User: The target is an ABM domain-containing protein from Pseudomonadota, and the binder is a 125-residue nanobody.

Target: MVIEITNYYALPGSADAVLAQRRHASDIRVQLGLPPGRIFRKLEGDGPDVRWECTFESRAELERDLVARGQSEEFAQARKDMHRLLERFERHIQEAVGHLP

Starting binder: EVQLVESGGGLVQAGGSLRLFCAASGFNFRDYILAWLRQAPGKRREWVAYIFYAGVKGYADSVRDRFTISRDNAKNTVSLQMNSLKPEDTAIYFCAAINIFGDFGLNDEDDYAHWGQGTQVTVSS

Computed backbone of the complex, before any changes:
């Protein structure tokens, strides 16, 4: 089981717009039949202004999702609209580590 | 240094087949989507096929049932098997790579970080 994480660092004054744009992107995901994922807004401390996470059963399932979103013109436009609001963007792929002793 | 080197192009009769190869070096192959794009004379470059590390792949509508992309992660190579070739498949074919950890669009040529020099494929009537 893998998780895709995207971290959004907004240009000054743009954090609310980034959140709105991330919500819009998740609406497009639902229209494509993809899981919407979970959205987090920074409350305290250093870190991204907005974070999105989505869990997949395997690396291959994540890759199929990337194909589906990559073939959508609406998602491509949403990605470009988001890019204009960002100072920095990160993508990470991680796995859940089971219960530790 | 990052390199992508294509080979296997040539002249073939319509209905024939060719297999293109791309050898990659100088980067962590796992972190990249590999793709083939092509540019016909006087036309814009267009994507043809792409393949992810785990083997998930996609094709342009014009080639879907005729071309097969594959990658060998142990040898850092990607290939494109082209069957039932048509004159409209005549183009320079480029191997290219996208880093999966950046902000990228699969159909956005500017997001491809690395490019080969290209190999010519000519399909005669």
């Amino acid at each position: 089981m893998v998780i895709e994480i995207t971290n959004y660092y907004a240009l000054p004054g743009s954090a609310d717009a980034v959140l709105a744009q991330r919500r819009h992107a998740s609406d497009i995901r639902v229209q494509l039949g993809l899981p919407p994922g979970r959205i987090f807004r920074k409350l305290e401390g250093d870190g991204p202004d907005v974070r999105w996470e989505c869990t997949f059963e395997s690396r291959a399932e994540l890759e199929r999702d990337l194909v589906a979103r990559g073939q959508s013109e609406e998602f491509a436009q949403a990605r470009k609209d988001m890019h204009r609001l960002l100072e920095r963007f990160e993508r990470h792929i991680q796995e859940a580590v089971g219960h530790l002793p | 240094e990052v390199q992508l080197v294509e080979s296997g192009g040539g002249l073939v009769q319509a209905g024939g087949s060719l297999r293109l190869f791309c050898a990659a070096s100088g980067f962590n192959f796992r972190d990249y989507i590999l793709a083939w794009l092509r540019q016909a004379p006087g036309k814009r470059r267009e994507w043809v096929a792409y393949i992810f590390y785990a083997g998930v792949k996609g094709y342009a509508d014009s080639v879907r049932d005729r071309f097969t992309i594959s990658r060998d992660n142990a040898k850092n190579t990607v290939s494109l098997q082209m069957n039932s070739l048509k004159p409209e498949d005549t183009a320079i074919y480029f191997c290219a790579a996208i880093n999966i950890f950046g902000d990228f669009g699969l159909n956005d040529e500017d997001d491809y970080a690395h490019w080969g020099q290209g190999t010519q494929v000519t399909v005669s009537s």

Where do they meet?

Expert: The site spans a helical stretch of the target, from R59 to H83, and strand residues F89 to I93. The binder's CDR2 loop lies against target E63 and V67, while CDR3 reaches target R79 and the strand. Numbering is sequential along each chain, not by an antibody scheme. All structures and changes in binding here are predicted, not measured.

User: In the first trial, does A to R at position 54 make a better or a worse binder?

Expert: A worse binder, by prediction. In CDR2, A54 rests against target A60 and hydrogen bonds through its backbone to target E63. Arginine gives up both contacts and lies against target R59, so a long, positive side chain probably fits poorly here.

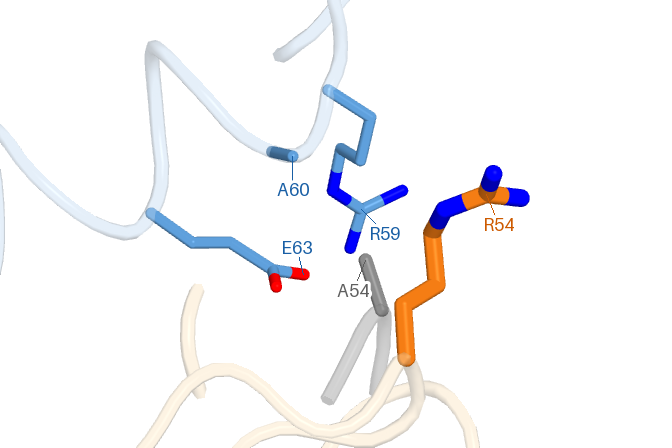
A to R at binder position 54, with the old side chain gray, the new one orange, and target R59, A60 and E63 blue. Here and below, any dashes link polar atoms that lie close in one sampled model; the text counts only contacts that most of the models share.

User: Quick check on F to N at position 52: gain, loss, or wash?

Expert: A large predicted loss. The binder's F52 ring covers target E63, L66 and V67. With asparagine, no reliable bound arrangement emerges, so there are no new contacts to read. A polar amide may be a poor partner for that largely nonpolar patch.

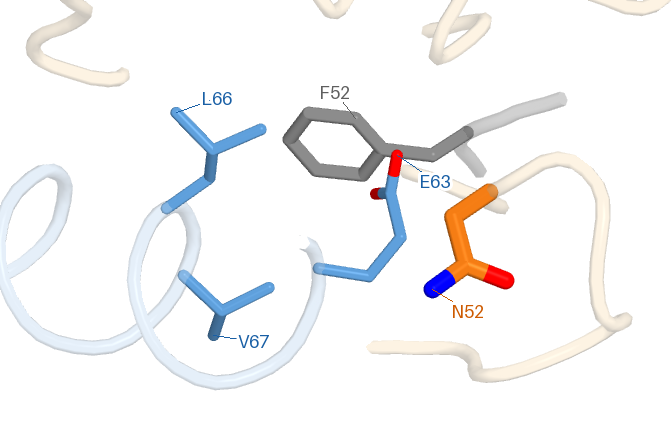
F to N at position 52, beside target E63, L66 and V67.

User: Would I to D at position 100, together with F to D at position 104, disrupt binding?

Expert: Yes, severe disruption is predicted. In CDR3, the I100 backbone hydrogen bonds to target R91, and F104 grazes target L66, R79 and R91. The variant cannot be placed on the target with confidence. Trading two hydrophobic side chains for charges may be costly, but neither swap can be blamed alone.

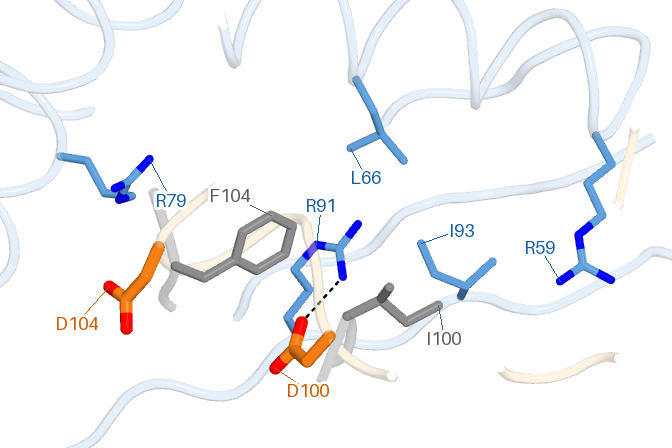
I to D at position 100 and F to D at position 104, with target R59, L66, R79, R91 and I93.

User: What is the expected effect of V to Y at position 56?

Expert: It is expected to diminish binding greatly. The binder's compact V56 nestles among target A60, E63 and R64. Tyrosine yields no dependable model of the complex, perhaps because its ring is too large to sit so close to the helix.

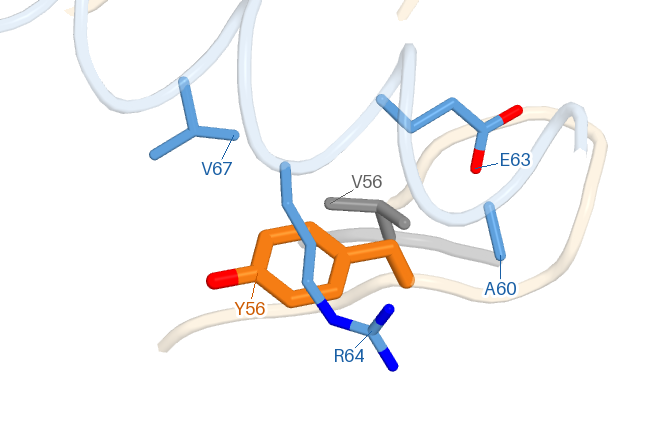
V to Y at position 56, near target A60, E63, R64 and V67.

User: What happens to affinity with F to A at position 52?

Expert: Predicted affinity rises, and this becomes the running best. Alanine keeps only the contact with target E63, but CDR3 adjusts: I100 and F104 settle against target L66, and D103 gains a salt bridge to target R91. Binder F101 loses its backbone hydrogen bond to that arginine. Removing the ring seems to let CDR3 close in, without introducing asparagine's polar group.

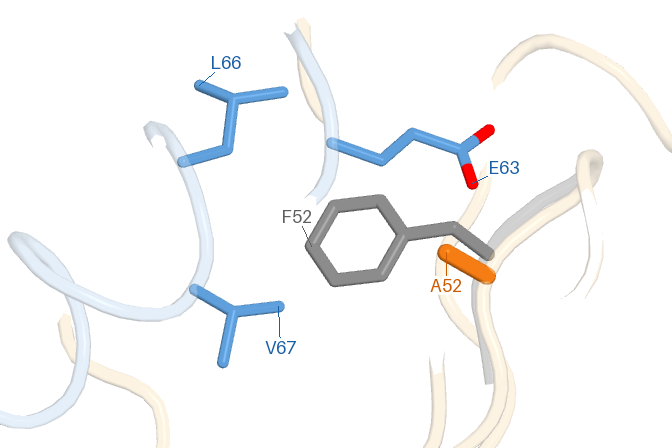
F to A at position 52, beside target E63, L66 and V67.

User: Building on that, does G to Q at position 102 make a better or a worse binder?

Expert: A better one in the predictions, so Q102 joins A52 in the running best. Glycine and glutamine make the same backbone hydrogen bond to target R91, so the contacts do not explain the gain. Replacing flexible glycine might steady CDR3.

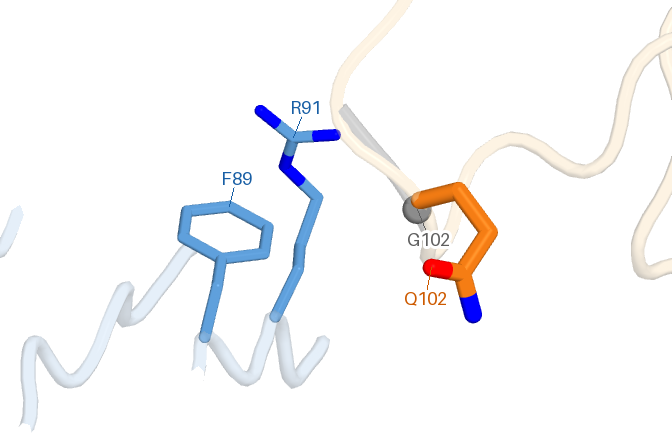
G to Q at position 102, near target F89 and R91.

User: A to K at position 52 plus D to M at position 103: gain, loss, or wash?

Expert: A large computed loss. Binder A52 touches target E63, while D103 lies against target R79, H83 and F89, with a hydrogen bond to H83 and a salt bridge to R91. The variant has no convincing bound structure. Lysine may crowd the interface, and methionine cannot form a salt bridge, but this trial does not separate their effects.

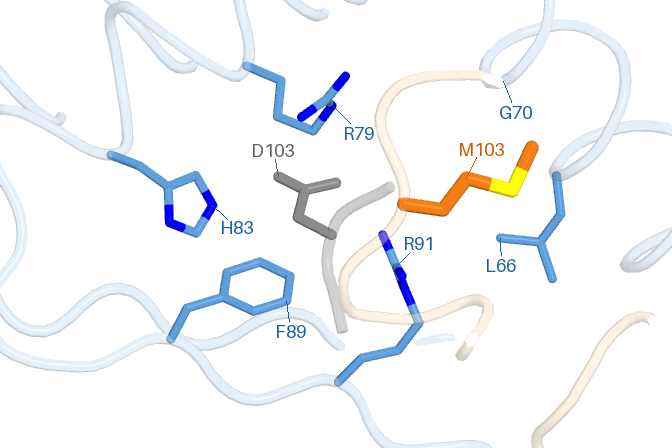
D to M at position 103, laid onto the earlier design's pose, with target L66, G70, R79, H83, F89 and R91.

User: Would Y to F at position 50 disrupt binding?

Expert: No, modelled binding looks undisturbed. Either ring in this CDR2 position leans on target V67, and phenylalanine also touches target Q71. The hydroxyl appears to matter little in this design, and the running best keeps Y50.

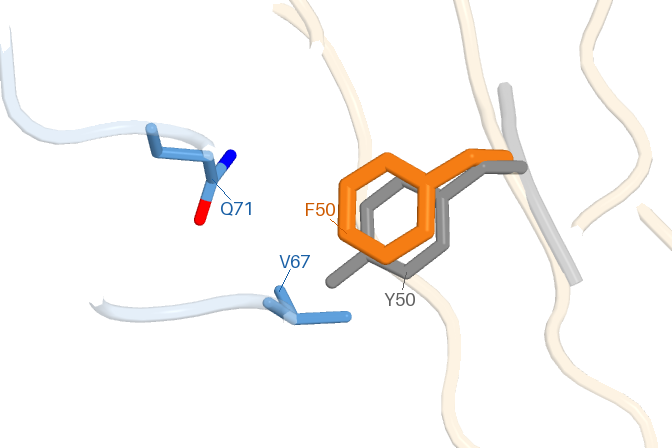
Y to F at position 50, beside target V67 and Q71.

User: What should I expect from Q to D at position 102 with L to Y at position 106?

Expert: The pair is expected to diminish binding and is not kept. Position 102 retains its backbone hydrogen bond to target R91. At 106, also in CDR3, both residues cover target V67, G70 and Q71 and share a backbone hydrogen bond with G70. These unchanged contacts do not reveal whether the new charge, the new ring, or both are responsible.

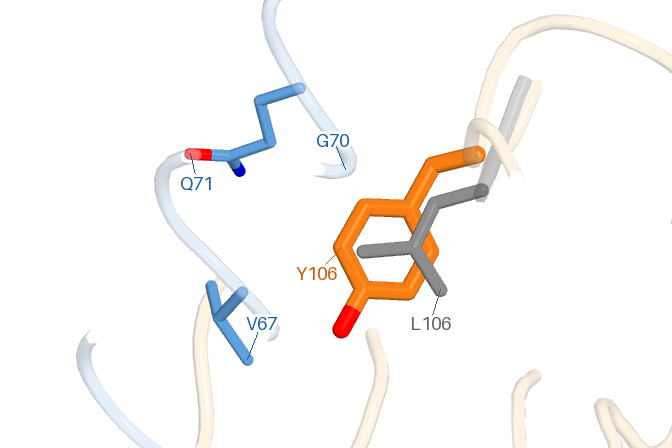
L to Y at position 106, against target V67, G70 and Q71.

User: How does affinity respond to I to E at position 100?

Expert: Computed affinity falls. Binder I100 touches target L66 and hydrogen bonds through its backbone to target R91. Glutamate instead forms a salt bridge with target R59, close to the negative E63. Neighbouring contacts shift too: binder F101 and F104 gain some, but Q102 loses its bond to target R91 and L106 leaves target V67. The salt bridge apparently cannot repay the lost hydrophobic fit.

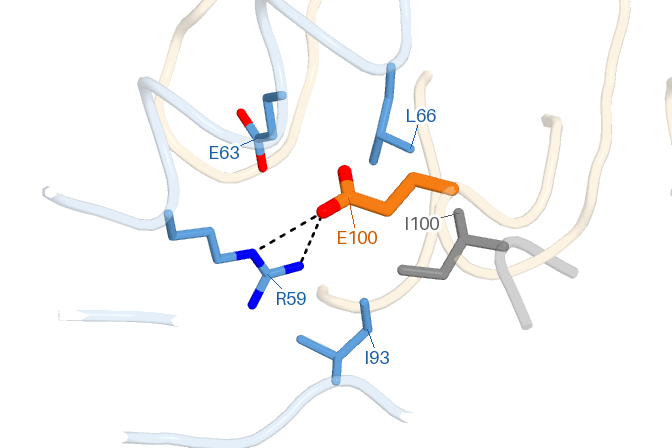
I to E at position 100, among target R59, E63, L66 and I93.

User: Is the binder better or worse with Y to E at position 53?

Expert: Neither; it is predicted to stay comparable, and Y53 remains. This CDR2 tyrosine rests on target R59. Glutamate loses that contact and brings a like charge near target E63, yet preserves the backbone hydrogen bond to it. The backbone may matter more than the side chain here.

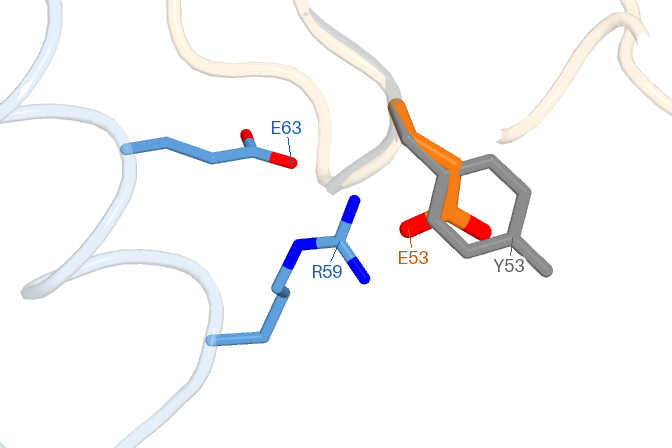
Y to E at position 53, near target R59 and E63.

User: Is L to F at position 106 a gain, a loss, or a wash?

Expert: A predicted gain, and F106 enters the running best. Like leucine, it covers target V67, G70 and Q71 and keeps the backbone bond to G70. Nearby, binder Y50 now touches and hydrogen bonds to target Q71, and binder V56 reaches target V67. A broader nonpolar side chain may seat both loops more snugly on the helix.

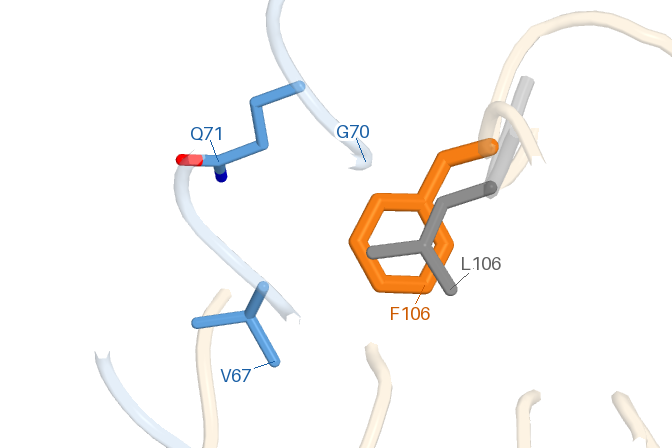
L to F at position 106, against target V67, G70 and Q71.

User: Does F to S at position 101 disrupt binding?

Expert: Yes, predicted binding drops sharply. The binder's F101 spreads over target strand residues R91, H92 and I93, whereas serine only brushes R91. Binder I100 also loses its backbone bond to that arginine. New contacts, including a salt bridge from binder D111 to target R79, seem unable to replace the ring's broad surface.

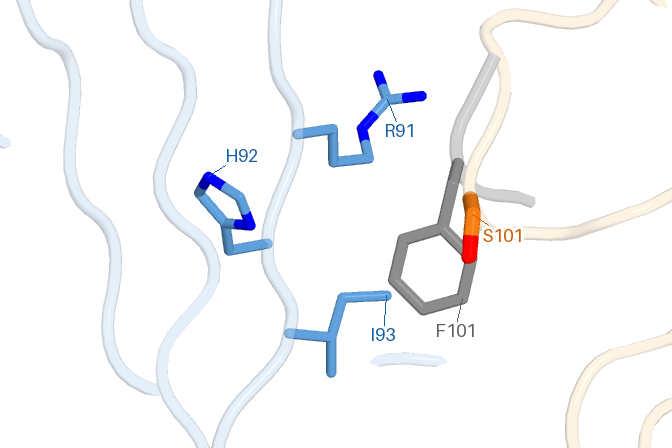
F to S at position 101, beside target R91, H92 and I93.

User: What effect is expected from F to M at position 104?

Expert: It is expected to weaken binding greatly. In the running best, F104 presses on target L66 and G70, and its backbone hydrogen bonds to target R79. Methionine retains only L66. Binder Y50 also loses target Q71, and binder V56 loses target V67. Being hydrophobic appears insufficient here; the flat ring's shape probably matters.

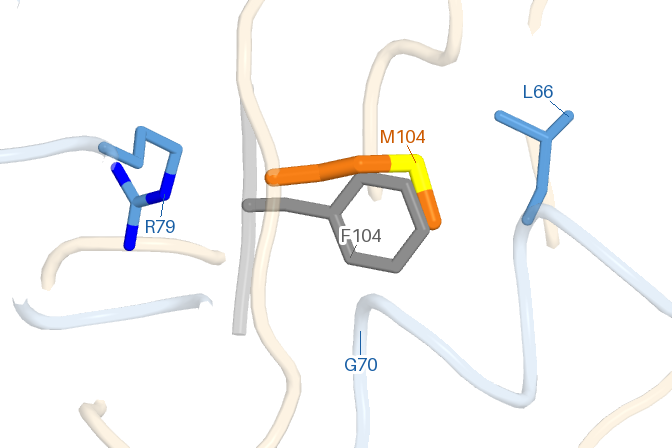
F to M at position 104, with target L66, G70 and R79.

User: What happens to affinity with N to T at position 28 and G to N at position 105?

Expert: Modelled affinity rises, and the running best takes both swaps. Position 28, in CDR1, makes no lasting target contact either way. In CDR3, G105 only skims target G70 and R79, but asparagine hydrogen bonds to target E73 and the backbones of G70 and S72, and touches A76. Some packing on target Q71 and H83 is lost elsewhere. The new hydrogen bonds plausibly explain the gain, though neither swap is tested alone.

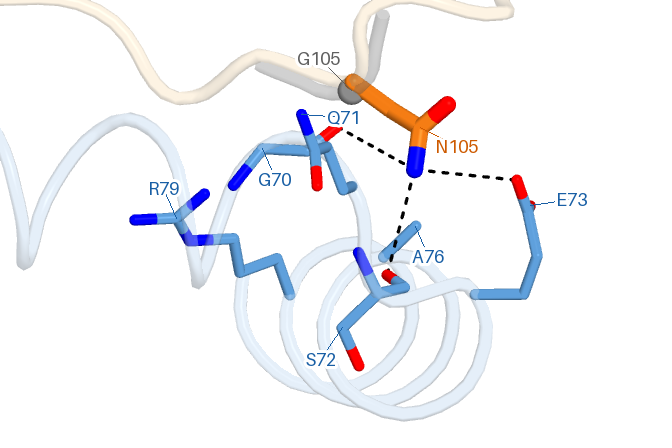
G to N at position 105, among target G70, Q71, S72, E73, A76 and R79.

User: Does D to W at position 103 give a better or a worse binder?

Expert: Neither; the prediction is comparable, so D103 stays. Aspartate touches target R79 and F89, forms salt bridges with R79 and R91, and hydrogen bonds to H83. Tryptophan lies across target R79, M82, H83, L86 and F89. Wider packing seems to offset the lost polar bonds.

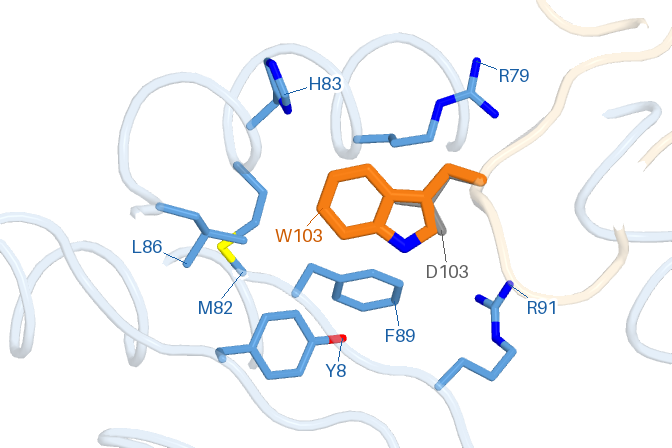
D to W at position 103, with target Y8, R79, M82, H83, L86, F89 and R91.

User: Which design is best overall?

Expert: The one combining N to T at position 28, F to A at 52, G to Q at 102, G to N at 105, and L to F at 106. It is predicted to bind far better than the start, with a confidently modelled interface.

Final binder: EVQLVESGGGLVQAGGSLRLFCAASGFTFRDYILAWLRQAPGKRREWVAYIAYAGVKGYADSVRDRFTISRDNAKNTVSLQMNSLKPEDTAIYFCAAINIFQDFNFNDEDDYAHWGQGTQVTVSS

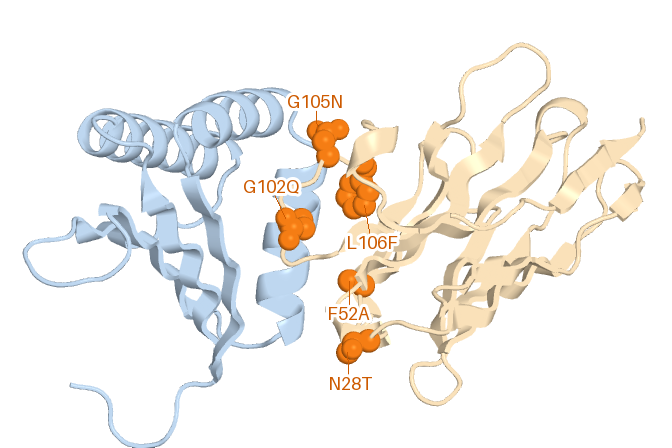
The whole final complex, with the target pale blue, the binder pale orange, and side chains that differ from the start as orange spheres.

User: What does this target want from a binder?

Expert: The predictions favor a CDR3 with hydrophobic anchors: F101 on the target's strand, I100 and F104 at target L66, and F106 over target V67 to Q71. Between them, they favor glutamine over glycine at 102, and either aspartate's salt bridges or tryptophan's bulk at 103. Binder N105 supplies hydrogen bonds around target S72, though its benefit is seen only alongside T28.

In CDR2, they favor small nonpolar residues against the helix, namely A52, A54 and V56, while accepting tyrosine or phenylalanine at 50 and tyrosine or glutamate at 53. They argue against asparagine at 52, arginine at 54, tyrosine at 56, an acid at 100, and giving up the ring at 101 or 104.